# Antibody Fv variants against the ribosomal silencing factor RsfS

The surface that this antibody fragment covers on the bacterial ribosomal silencing factor RsfS spans a helical region near the C terminus, several strands and the adjoining loops. It mixes aromatic and aliphatic side chains with charged ones. All structures and binding outcomes here come from computation, and none has been measured.

Target sequence: MKSKQIDINDSNSIAKLVVKSMLDKKATDIKIIYVEKLTTLTDIFIVCTSDSDPQSKAITNHIKDNISDYGIKPIHIEGFQFLKWVLMDYINVTINIFNKEYREFYNVERLWGDAKIETVKESIQK

Starting Fv: VH: QVQLQESGPGLVKPSETLSLTCTVSGFSLRNAYLHWVRQAPGKGLEWLGVITFAGNTGYNTPFTSRLTISVDTSKNQFSLKLSSVTAADTAVYYCARFSDMVFDHWGQGTLVTVSS VL: EIVLTQSPDFQSVTPKEKVTITCRASQSVLEVVHWYQQKPDQSPKLLIKHASTLESGIPSRFSGSGSGTDFTLTINSLEAEDAATYYCQQLRNGLATFGQGTKLEIK

The two are predicted to dock like this:
């Protein structure tokens, strides 16, 4: 168990850990969508791109493992059998891991155009 | 148990606004998108639009000027309003949950007849 | 808009026979075609998701295949309760479209 305490209601700290976990597994096109001004049901959506089914599985498991170090578990995971669109529900943070082609196909991001969107810079290699 | 139930008046006069409610239960709204689909008598299924639990919408192009979909998350209710109706809007109206990448649960549908 | 064209529109079939229904998309929809069964006065019921994955609780006589633009739904050894209208459906850009439907009747 990590010494630093993260509450499941601390959506910004959870989101930072999620983004780090995504970058560790080389996810691309990571976007953070802030929805707390639109609804009370959740605060943050995070979207990323995976290039393969094994990578989608690796990203999903890495996120789950890293957040589990703080005693926090997702209440729901969808799409893990198909791996083209995996959803992880951490109540105040919802995570979406897409295969690249399926991200473009579904284009669900267009539904969130009224929200503040932050694009994550991929500079970890340096 | 996942449940969706449509409700509203069965008869609407031409030129008026059709208003329907879909009440949902048994699932987290964060995991789902709610869609409206209709079916005119003897015809196929026609998609109308989608709404997120935060109120963001996407509408089928022919309906963009007449259709409003909304949500009240405190009541687990989604609403559809279709303005300026004609006889062509007579149909069974369904709400359907999009989750796990499919329309996995449908309401039982409600018939709306547009007639004088 | 993506158009889904089903064939045939209607087929009268004999029990125990194999039935094949096709769905052709006007442009690629990857594997994102789902099949629904609708009986009279009922809402649609999901049968096959992502072209080939059988939904839980659906009899194994139903199967699906295809990718890109050409998809099939197959019913092996048709049973009387399979008389219904069948629809394919796709979801590019979150915009659902349905095929026009295929009605199966029992001889």
């Amino acid at each position: 168990m990590k010494s630093k305490q993260i509450d499941i209601n601390d959506s910004n700290s959870i989101a930072k850990l999620v983004v780090k976990s995504m970058l560790d597994k080389k996810a691309t096109d990571i976007k953070i969508i802030y929805v707390e001004k639109l609804t009370t049901l959740t605060d943050i959506f995070i979207v990323c791109t995976s290039d393969s089914d094994p990578q989608s599985k690796a990203i999903t498991n890495h996120i789950k493992d890293n957040i589990s170090d703080y005693g926090i578990k997702p209440i729901h995971i969808e799409g893990f059998q198909f791996l083209k669109w995996v959803l992880m529900d951490y109540i105040n943070v919802t995570i979406n891991i897409f295969n690249k082609e399926y991200r473009e196909f579904y284009n669900v991001e267009r539904l969130w155009g009224d929200a503040k969107i932050e694009t994550v810079k991929e500079s970890i290699q340096k | 148990q996942v449940q969706l139930q449509e409700s509203g008046p069965g008869l609407v006069k031409p030129s008026e606004t059709l208003s329907l409610t879909c009440t949902v239960s048994g699932f987290s709204l964060r995991n789902a998108y709610l869609h409206w689909v209709r079916q005119a008598p003897g015809k196929g299924l026609e998609w109308l639009g989608v709404i997120t639990f935060a109120g963001n919408t996407g509408y089928n192009t022919p309906f963009t000027s007449r259709l409003t979909i909304s949500v009240d998350t405190s009541k687990n209710q989604f609403s559809l309003k279709l303005s300026s109706v004609t006889a062509a809007d007579t149909a069974v109206y369904y709400c359907a949950r999009f989750s796990d990448m499919v329309f996995d649960h449908w309401g039982q549908g409600t018939l709306v007849t547009v007639s004088s | 808009e993506i158009v889904l064209t089903q064939s045939p529109d209607f087929q009268s079939v004999t029990p125990k026979e194999k039935v094949t229904i096709t769905c052709r998309a006007s442009q690629s929809v990857l594997e994102v075609v789902h099949w629904y069964q609708q009986k009279p006065d009922q809402s649609p019921k999901l049968l096959i998701k992502h072209a080939s994955t059988l939904e839980s609780g659906i009899p194994s006589r139903f199967s699906g295949s295809g990718s890109g633009t050409d998809f099939t739904l197959t019913i092996n050894s048709l049973e009387a309760e399979d008389a219904a209208t069948y629809y394919c459906q796709q979801l590019r850009n979150g915009l659902a479209t349905f095929g026009q439907g295929t009605k199966l009747e029992i001889k």

Binder residues carry the prefix H: (heavy chain) or L: (light chain), and unprefixed residues belong to RsfS. Numbering runs sequentially along each chain and follows no antibody scheme. Each candidate is made from, and compared with, the template, meaning the best design so far. The starting Fv is the first template.

## 1. H:T57Y/L:N93F

If H:T57Y/L:N93F goes ahead, the template is predicted to remain by far the better binder. L:Asn93, in CDR-L3, hydrogen-bonds to Asn107 and, through its backbone, to Phe105 and Arg110, whereas H:Thr57 in CDR-H2 only grazes Leu111. The candidate cannot be placed reliably on the target. A phenyl ring cannot replace the amide's hydrogen bonding, which may explain the loss, but neither mutation is tested alone. Both are dropped.

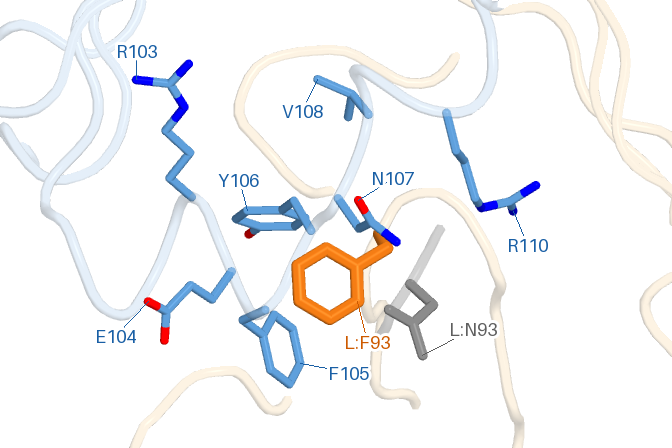
L:N93F laid onto the template's pose near Phe105, Asn107 and Arg110, with the old side chain gray, the new one orange and target residues blue. These views use one predicted model apiece and draw its polar contacts as dashes; the discussion ignores those that don't recur across predictions.

## 2. H:R30F/L:R92T

Modelled binding after H:R30F/L:R92T moves sharply downward, and the template stays. H:Arg30, in CDR-H1, forms a salt bridge with Asp89, hydrogen-bonds to the Leu41 backbone and lies against Thr42 and Ile91. L:Arg92, in CDR-L3, rests on Phe105. No dependable binding mode emerges once both are replaced. The lost charge pair and the shorter side chain beside Phe105 are both plausible causes.

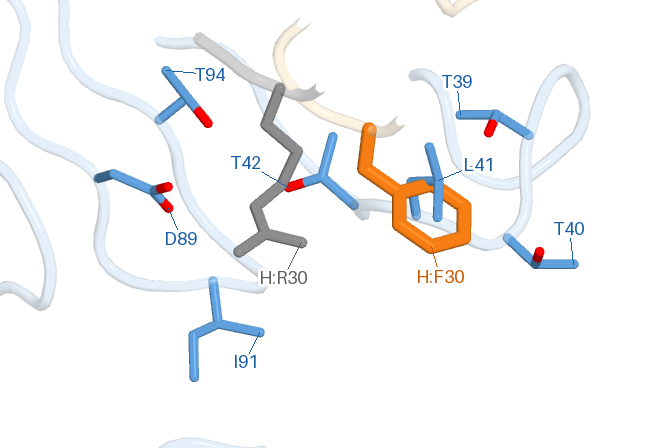
H:R30F laid onto the template's pose beside Leu41, Thr42, Asp89 and Ile91.

## 3. L:R92K

L:R92K is predicted to leave complex formation essentially unaffected and is not carried forward. Lysine lies against Phe105 as arginine does. Both offer a long aliphatic stem with a positive tip, so the guanidinium group itself appears dispensable.

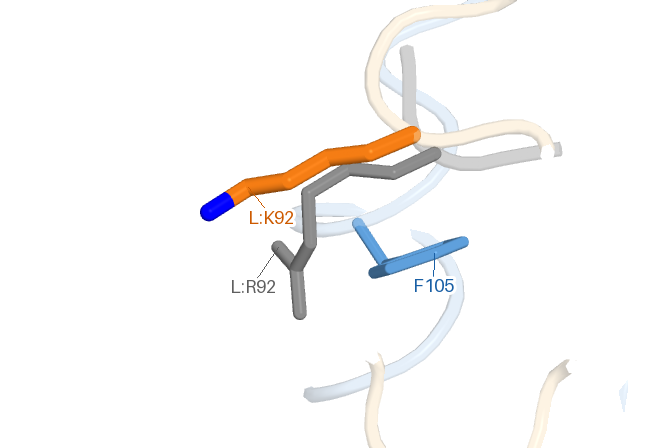
L:R92K beside Phe105.

## 4. H:L29M

Next to the template, the H:L29M candidate is expected to bind about equally well. H:Leu29, in CDR-H1, sits against Leu41 in a target loop, while the more flexible methionine only brushes it. This hydrophobic contact seems able to loosen at little cost. The template keeps leucine.

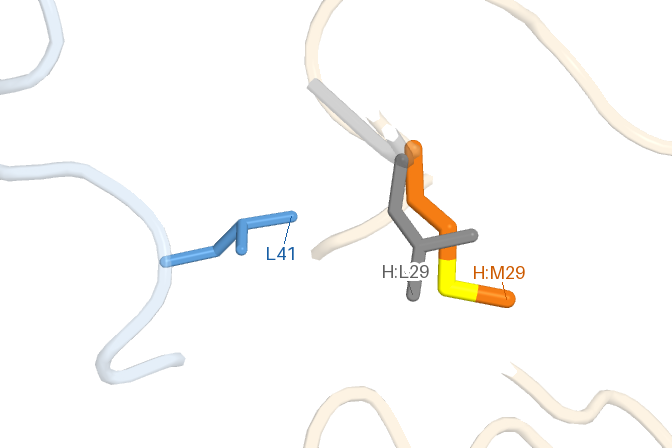
H:L29M beside Leu41.

## 5. L:V32A/L:L95R

Assessed against the template, L:V32A/L:L95R is judged far better in predicted binding and becomes the new template. L:Val32, in CDR-L1, touches Tyr102 and Phe105, and alanine retains only Phe105. In CDR-L3, L:Leu95 makes marginal contact with Arg110, while arginine finds no stable partner on the target. Elsewhere, H:Asp100 comes to lie against Glu78.

These contacts do not explain so large a gain. A smaller side chain may let the Fv settle differently against the helix, but neither mutation can be credited separately.

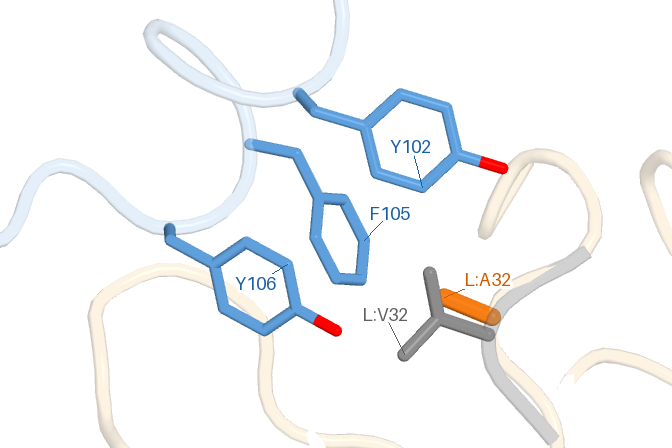
L:V32A with Tyr102, Phe105 and Tyr106.

## 6. H:G58D

If H:G58D is made, the template is predicted to be outperformed, so the mutation is carried forward. H:Gly58, in CDR-H2, scarcely reaches Leu111. Aspartate forms a salt bridge with Arg110, and H:Tyr33 gains a hydrogen bond to Trp112. The benefit probably comes from placing a carboxylate within reach of a positive charge, at a position that had no side chain.

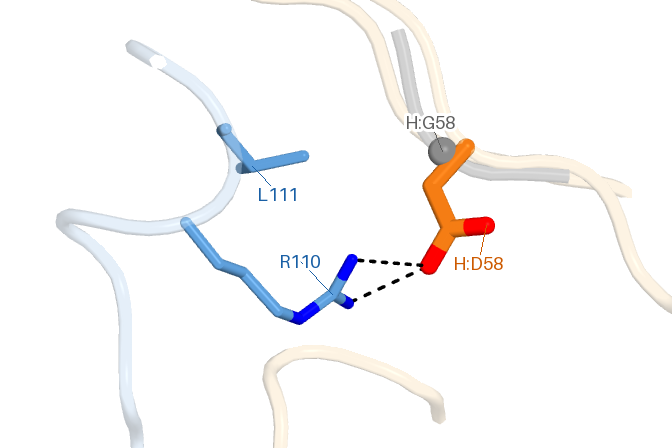
H:G58D with Arg110 and Leu111.

## 7. L:G94I

Per the model, binding after L:G94I moves upward, and this candidate becomes the template. L:Gly94, in CDR-L3, shares a backbone hydrogen bond with Tyr106. Isoleucine instead nestles against Trp85, Tyr106, Val108 and Leu111, a hydrophobic patch where a strand meets the helical region. H:Tyr33 loses contact with Trp85, and H:Met101 with Lys84 and Tyr102. Covering the patch with a nonpolar side chain apparently outweighs these losses.

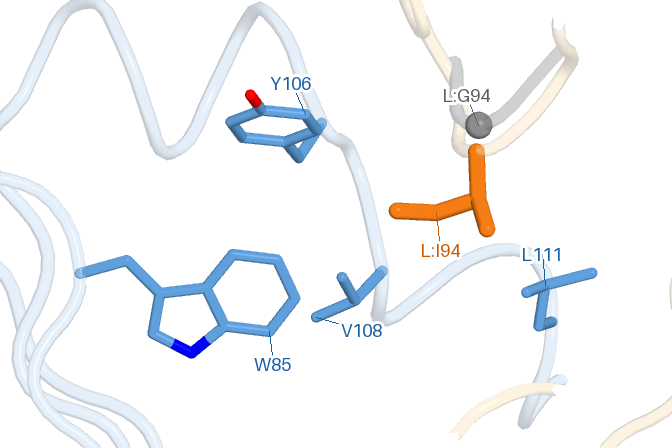
L:G94I among Trp85, Tyr106, Val108 and Leu111.

## 8. H:N31R/H:F53Y

H:N31R/H:F53Y is expected to leave complex formation about where it is, and neither mutation is kept. In CDR-H1, H:Arg31 turns the asparagine's hydrogen bond with Asp89 into a salt bridge, stays against Leu87 and reaches His76. In CDR-H2, H:Tyr53 retains the phenylalanine's contacts with Thr39, Leu41, Thr42 and Trp112 but loses Phe45. Contact with Val108 passes from L:Ile94 to H:Tyr33. The mutations may each be neutral, or their effects may cancel.

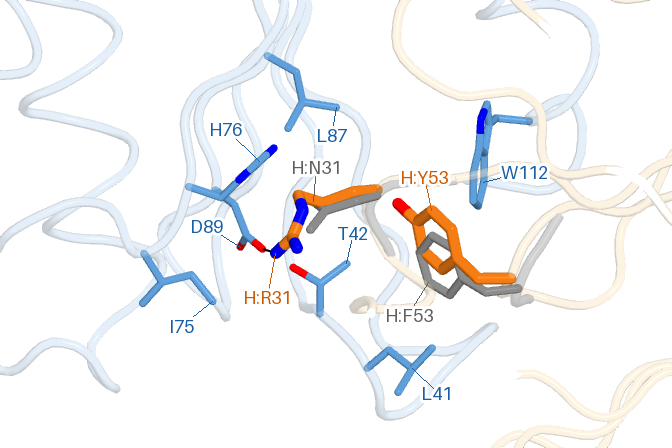
H:N31R/H:F53Y with Leu41, Thr42, His76, Leu87, Asp89 and Trp112.

## 9. H:N56I/H:D58F

Compared with the template, the H:N56I/H:D58F candidate is predicted to bind worse and is set aside. H:Ile56, in CDR-H2, keeps the asparagine's contact with Leu111 and adds Trp112. H:Phe58 lies against Arg110 and Leu111 but gives up the salt bridge to Arg110.

L:Asn93 gains packing against Arg110, while H:Leu29 parts from Leu41, H:Thr52 parts from Leu111, and H:Tyr33 loses its hydrogen bond to Trp112. The added nonpolar surface seems a poor exchange for the charge pair, in line with candidate 6, although H:N56I may also contribute.

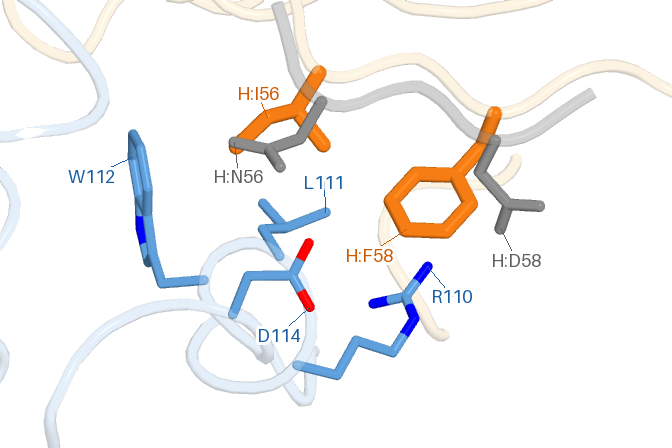
H:N56I/H:D58F with Arg110, Leu111, Trp112 and Asp114.

## 10. H:R30K/L:V29Y

Weighed against the template, H:R30K/L:V29Y is judged far worse in computed binding and is discarded. H:Arg30 pairs with Asp89 and touches Ile91, whereas lysine merely skims Glu78. In CDR-L1, L:Val29 rests on Phe105, whereas tyrosine meets Gly113 and hydrogen-bonds to its backbone. The H:Tyr33 bond to Trp112 and the L:Ile94 contact with Trp85 also disappear.

Such different partners suggest that the whole Fv has shifted. Lysine preserves the charge but not arginine's hydrogen-bonding geometry, and tyrosine may be too bulky beside Phe105. Either could be responsible.

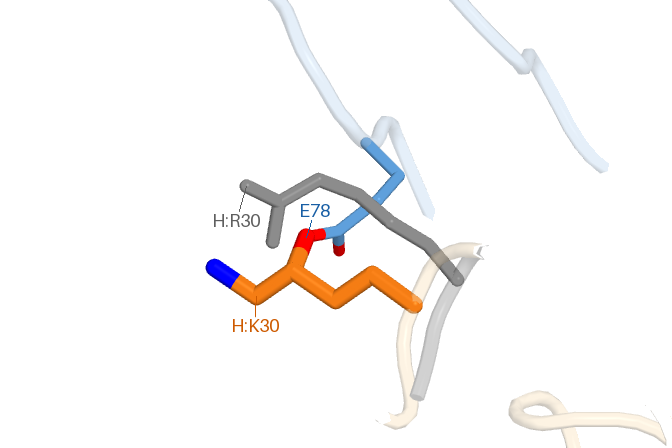
H:R30K near Glu78, with the template laid onto the candidate's pose.

## 11. H:S99R

If H:S99R goes ahead, the template is predicted to be roughly matched as a binder. H:Ser99, in CDR-H3, hydrogen-bonds to Glu78. Arginine forms a salt bridge there and adds packing and a hydrogen bond with His76. The cost of desolvating and ordering a long charged side chain may offset these additions. Serine is retained.

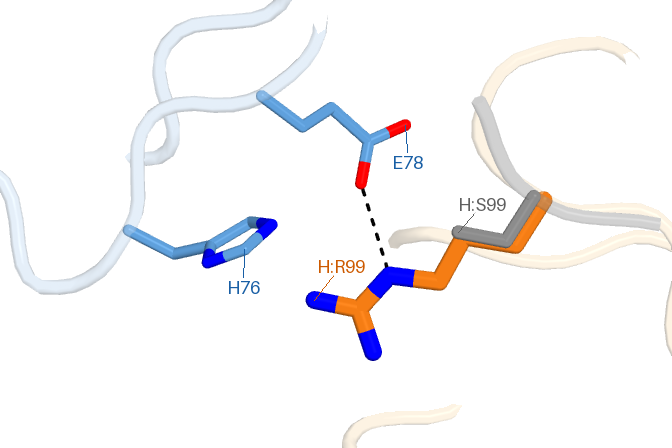
H:S99R with His76 and Glu78.

## 12. L:L30F/L:E31K

Relative to the template, modelled binding after L:L30F/L:E31K falls steeply, and both mutations are dropped. L:Leu30, in CDR-L1, fits against Glu101, Tyr102 and Phe105, while L:Glu31 has only glancing contact with Phe82 and Tyr102. The candidate's position on the target is too uncertain to assign contacts. A rigid ring may fit the helix poorly, or the charge reversal may disturb the loop.

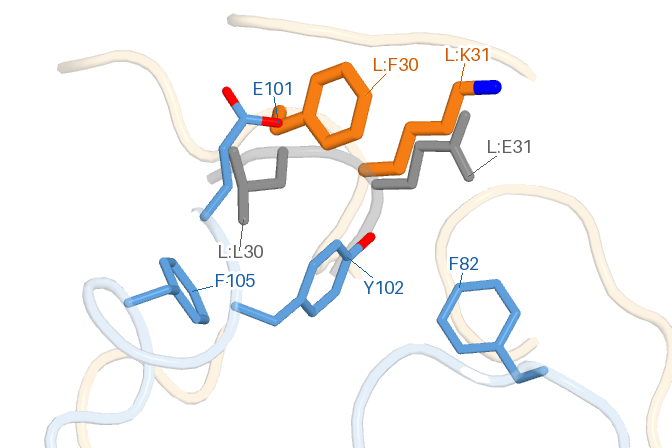
L:L30F/L:E31K laid onto the template's pose near Phe82, Glu101, Tyr102 and Phe105.

## 13. L:V33L/L:I94F

L:V33L/L:I94F likely leaves complex formation unaffected, according to the prediction, and the template stands. Neither L:Val33 nor its replacement in CDR-L1 steadily touches the target. L:Phe94 covers Trp85, Tyr106, Val108 and Leu111 as isoleucine does, suggesting that the patch accepts aliphatic or aromatic bulk. New hydrogen bonds join H:Asp100 to the Gly79 backbone and the L:Glu31 backbone to Tyr102, and H:Met101 regains Lys84, without evident net benefit.

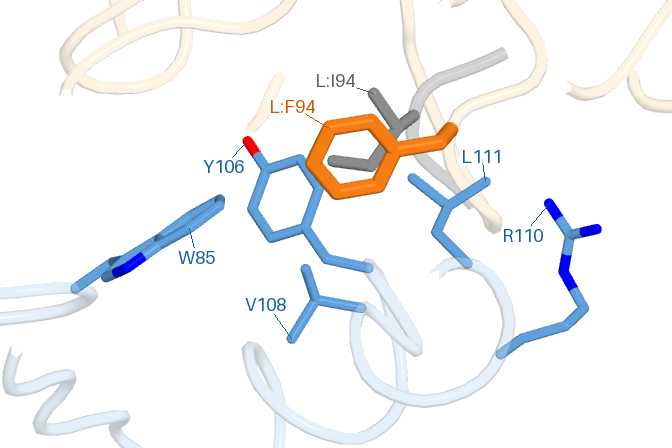
L:I94F with Trp85, Tyr106, Val108, Arg110 and Leu111.

## 14. L:R92N

Next to the template, the L:R92N candidate is predicted to bind far worse and is not kept. L:Arg92 leans on Phe105, and with asparagine no reliable arrangement of the complex is found. Since lysine is tolerated in candidate 3, this position appears to need length, positive charge or both. The threonine in candidate 2 has neither, which fits this reading.

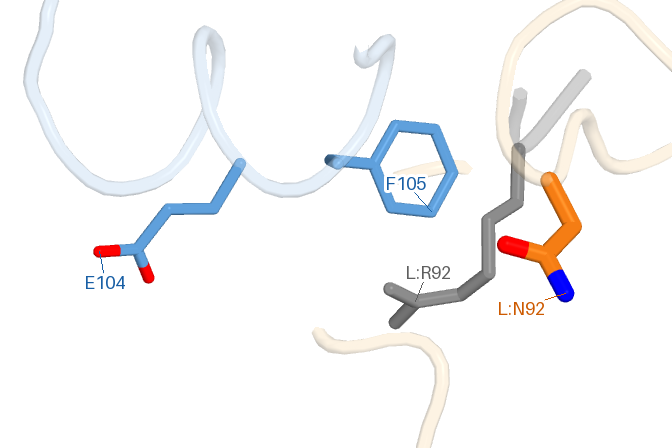
L:R92N laid onto the template's pose beside Glu104 and Phe105.

## The resulting design

The best design overall is candidate 7, which carries H:G58D/L:V32A/L:G94I/L:L95R. Its predicted binding is far better than that of the starting Fv, and its interface is modelled with confidence.

Final Fv: VH: QVQLQESGPGLVKPSETLSLTCTVSGFSLRNAYLHWVRQAPGKGLEWLGVITFAGNTDYNTPFTSRLTISVDTSKNQFSLKLSSVTAADTAVYYCARFSDMVFDHWGQGTLVTVSS VL: EIVLTQSPDFQSVTPKEKVTITCRASQSVLEAVHWYQQKPDQSPKLLIKHASTLESGIPSRFSGSGSGTDFTLTINSLEAEDAATYYCQQLRNIRATFGQGTKLEIK

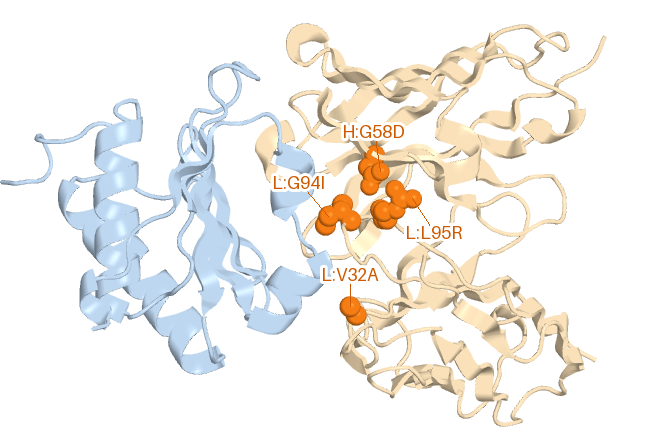
The whole final complex, with RsfS pale blue, the Fv pale orange and the side chains that differ from the start as orange spheres.

## What RsfS wants from a binder

The predictions favor broad hydrophobic coverage supported by well-placed charges. H:Phe53 and H:Ala54 cover the region around Thr39 and Trp112, while H:Phe98 and H:Met101 meet Trp85 and Tyr106. Single mutations support an aspartate at H:58 facing Arg110 and a sizeable nonpolar residue at L:94, where isoleucine is preferred to glycine and phenylalanine also appears acceptable. Beside Phe105, L:92 is best given a long, positive side chain, either arginine or lysine. L:Ala32 and L:Arg95 are favored as a pair.

The predictions argue against a short, neutral residue at L:92. On the less direct evidence of paired mutations, they also discourage replacing H:Arg30 opposite Asp89 or putting aromatic rings at L:29, L:30, L:93 or H:58. Extra contacts alone are a poor guide: candidates that gain salt bridges at H:31 or H:99, where hydrogen bonds already exist, show no predicted advantage.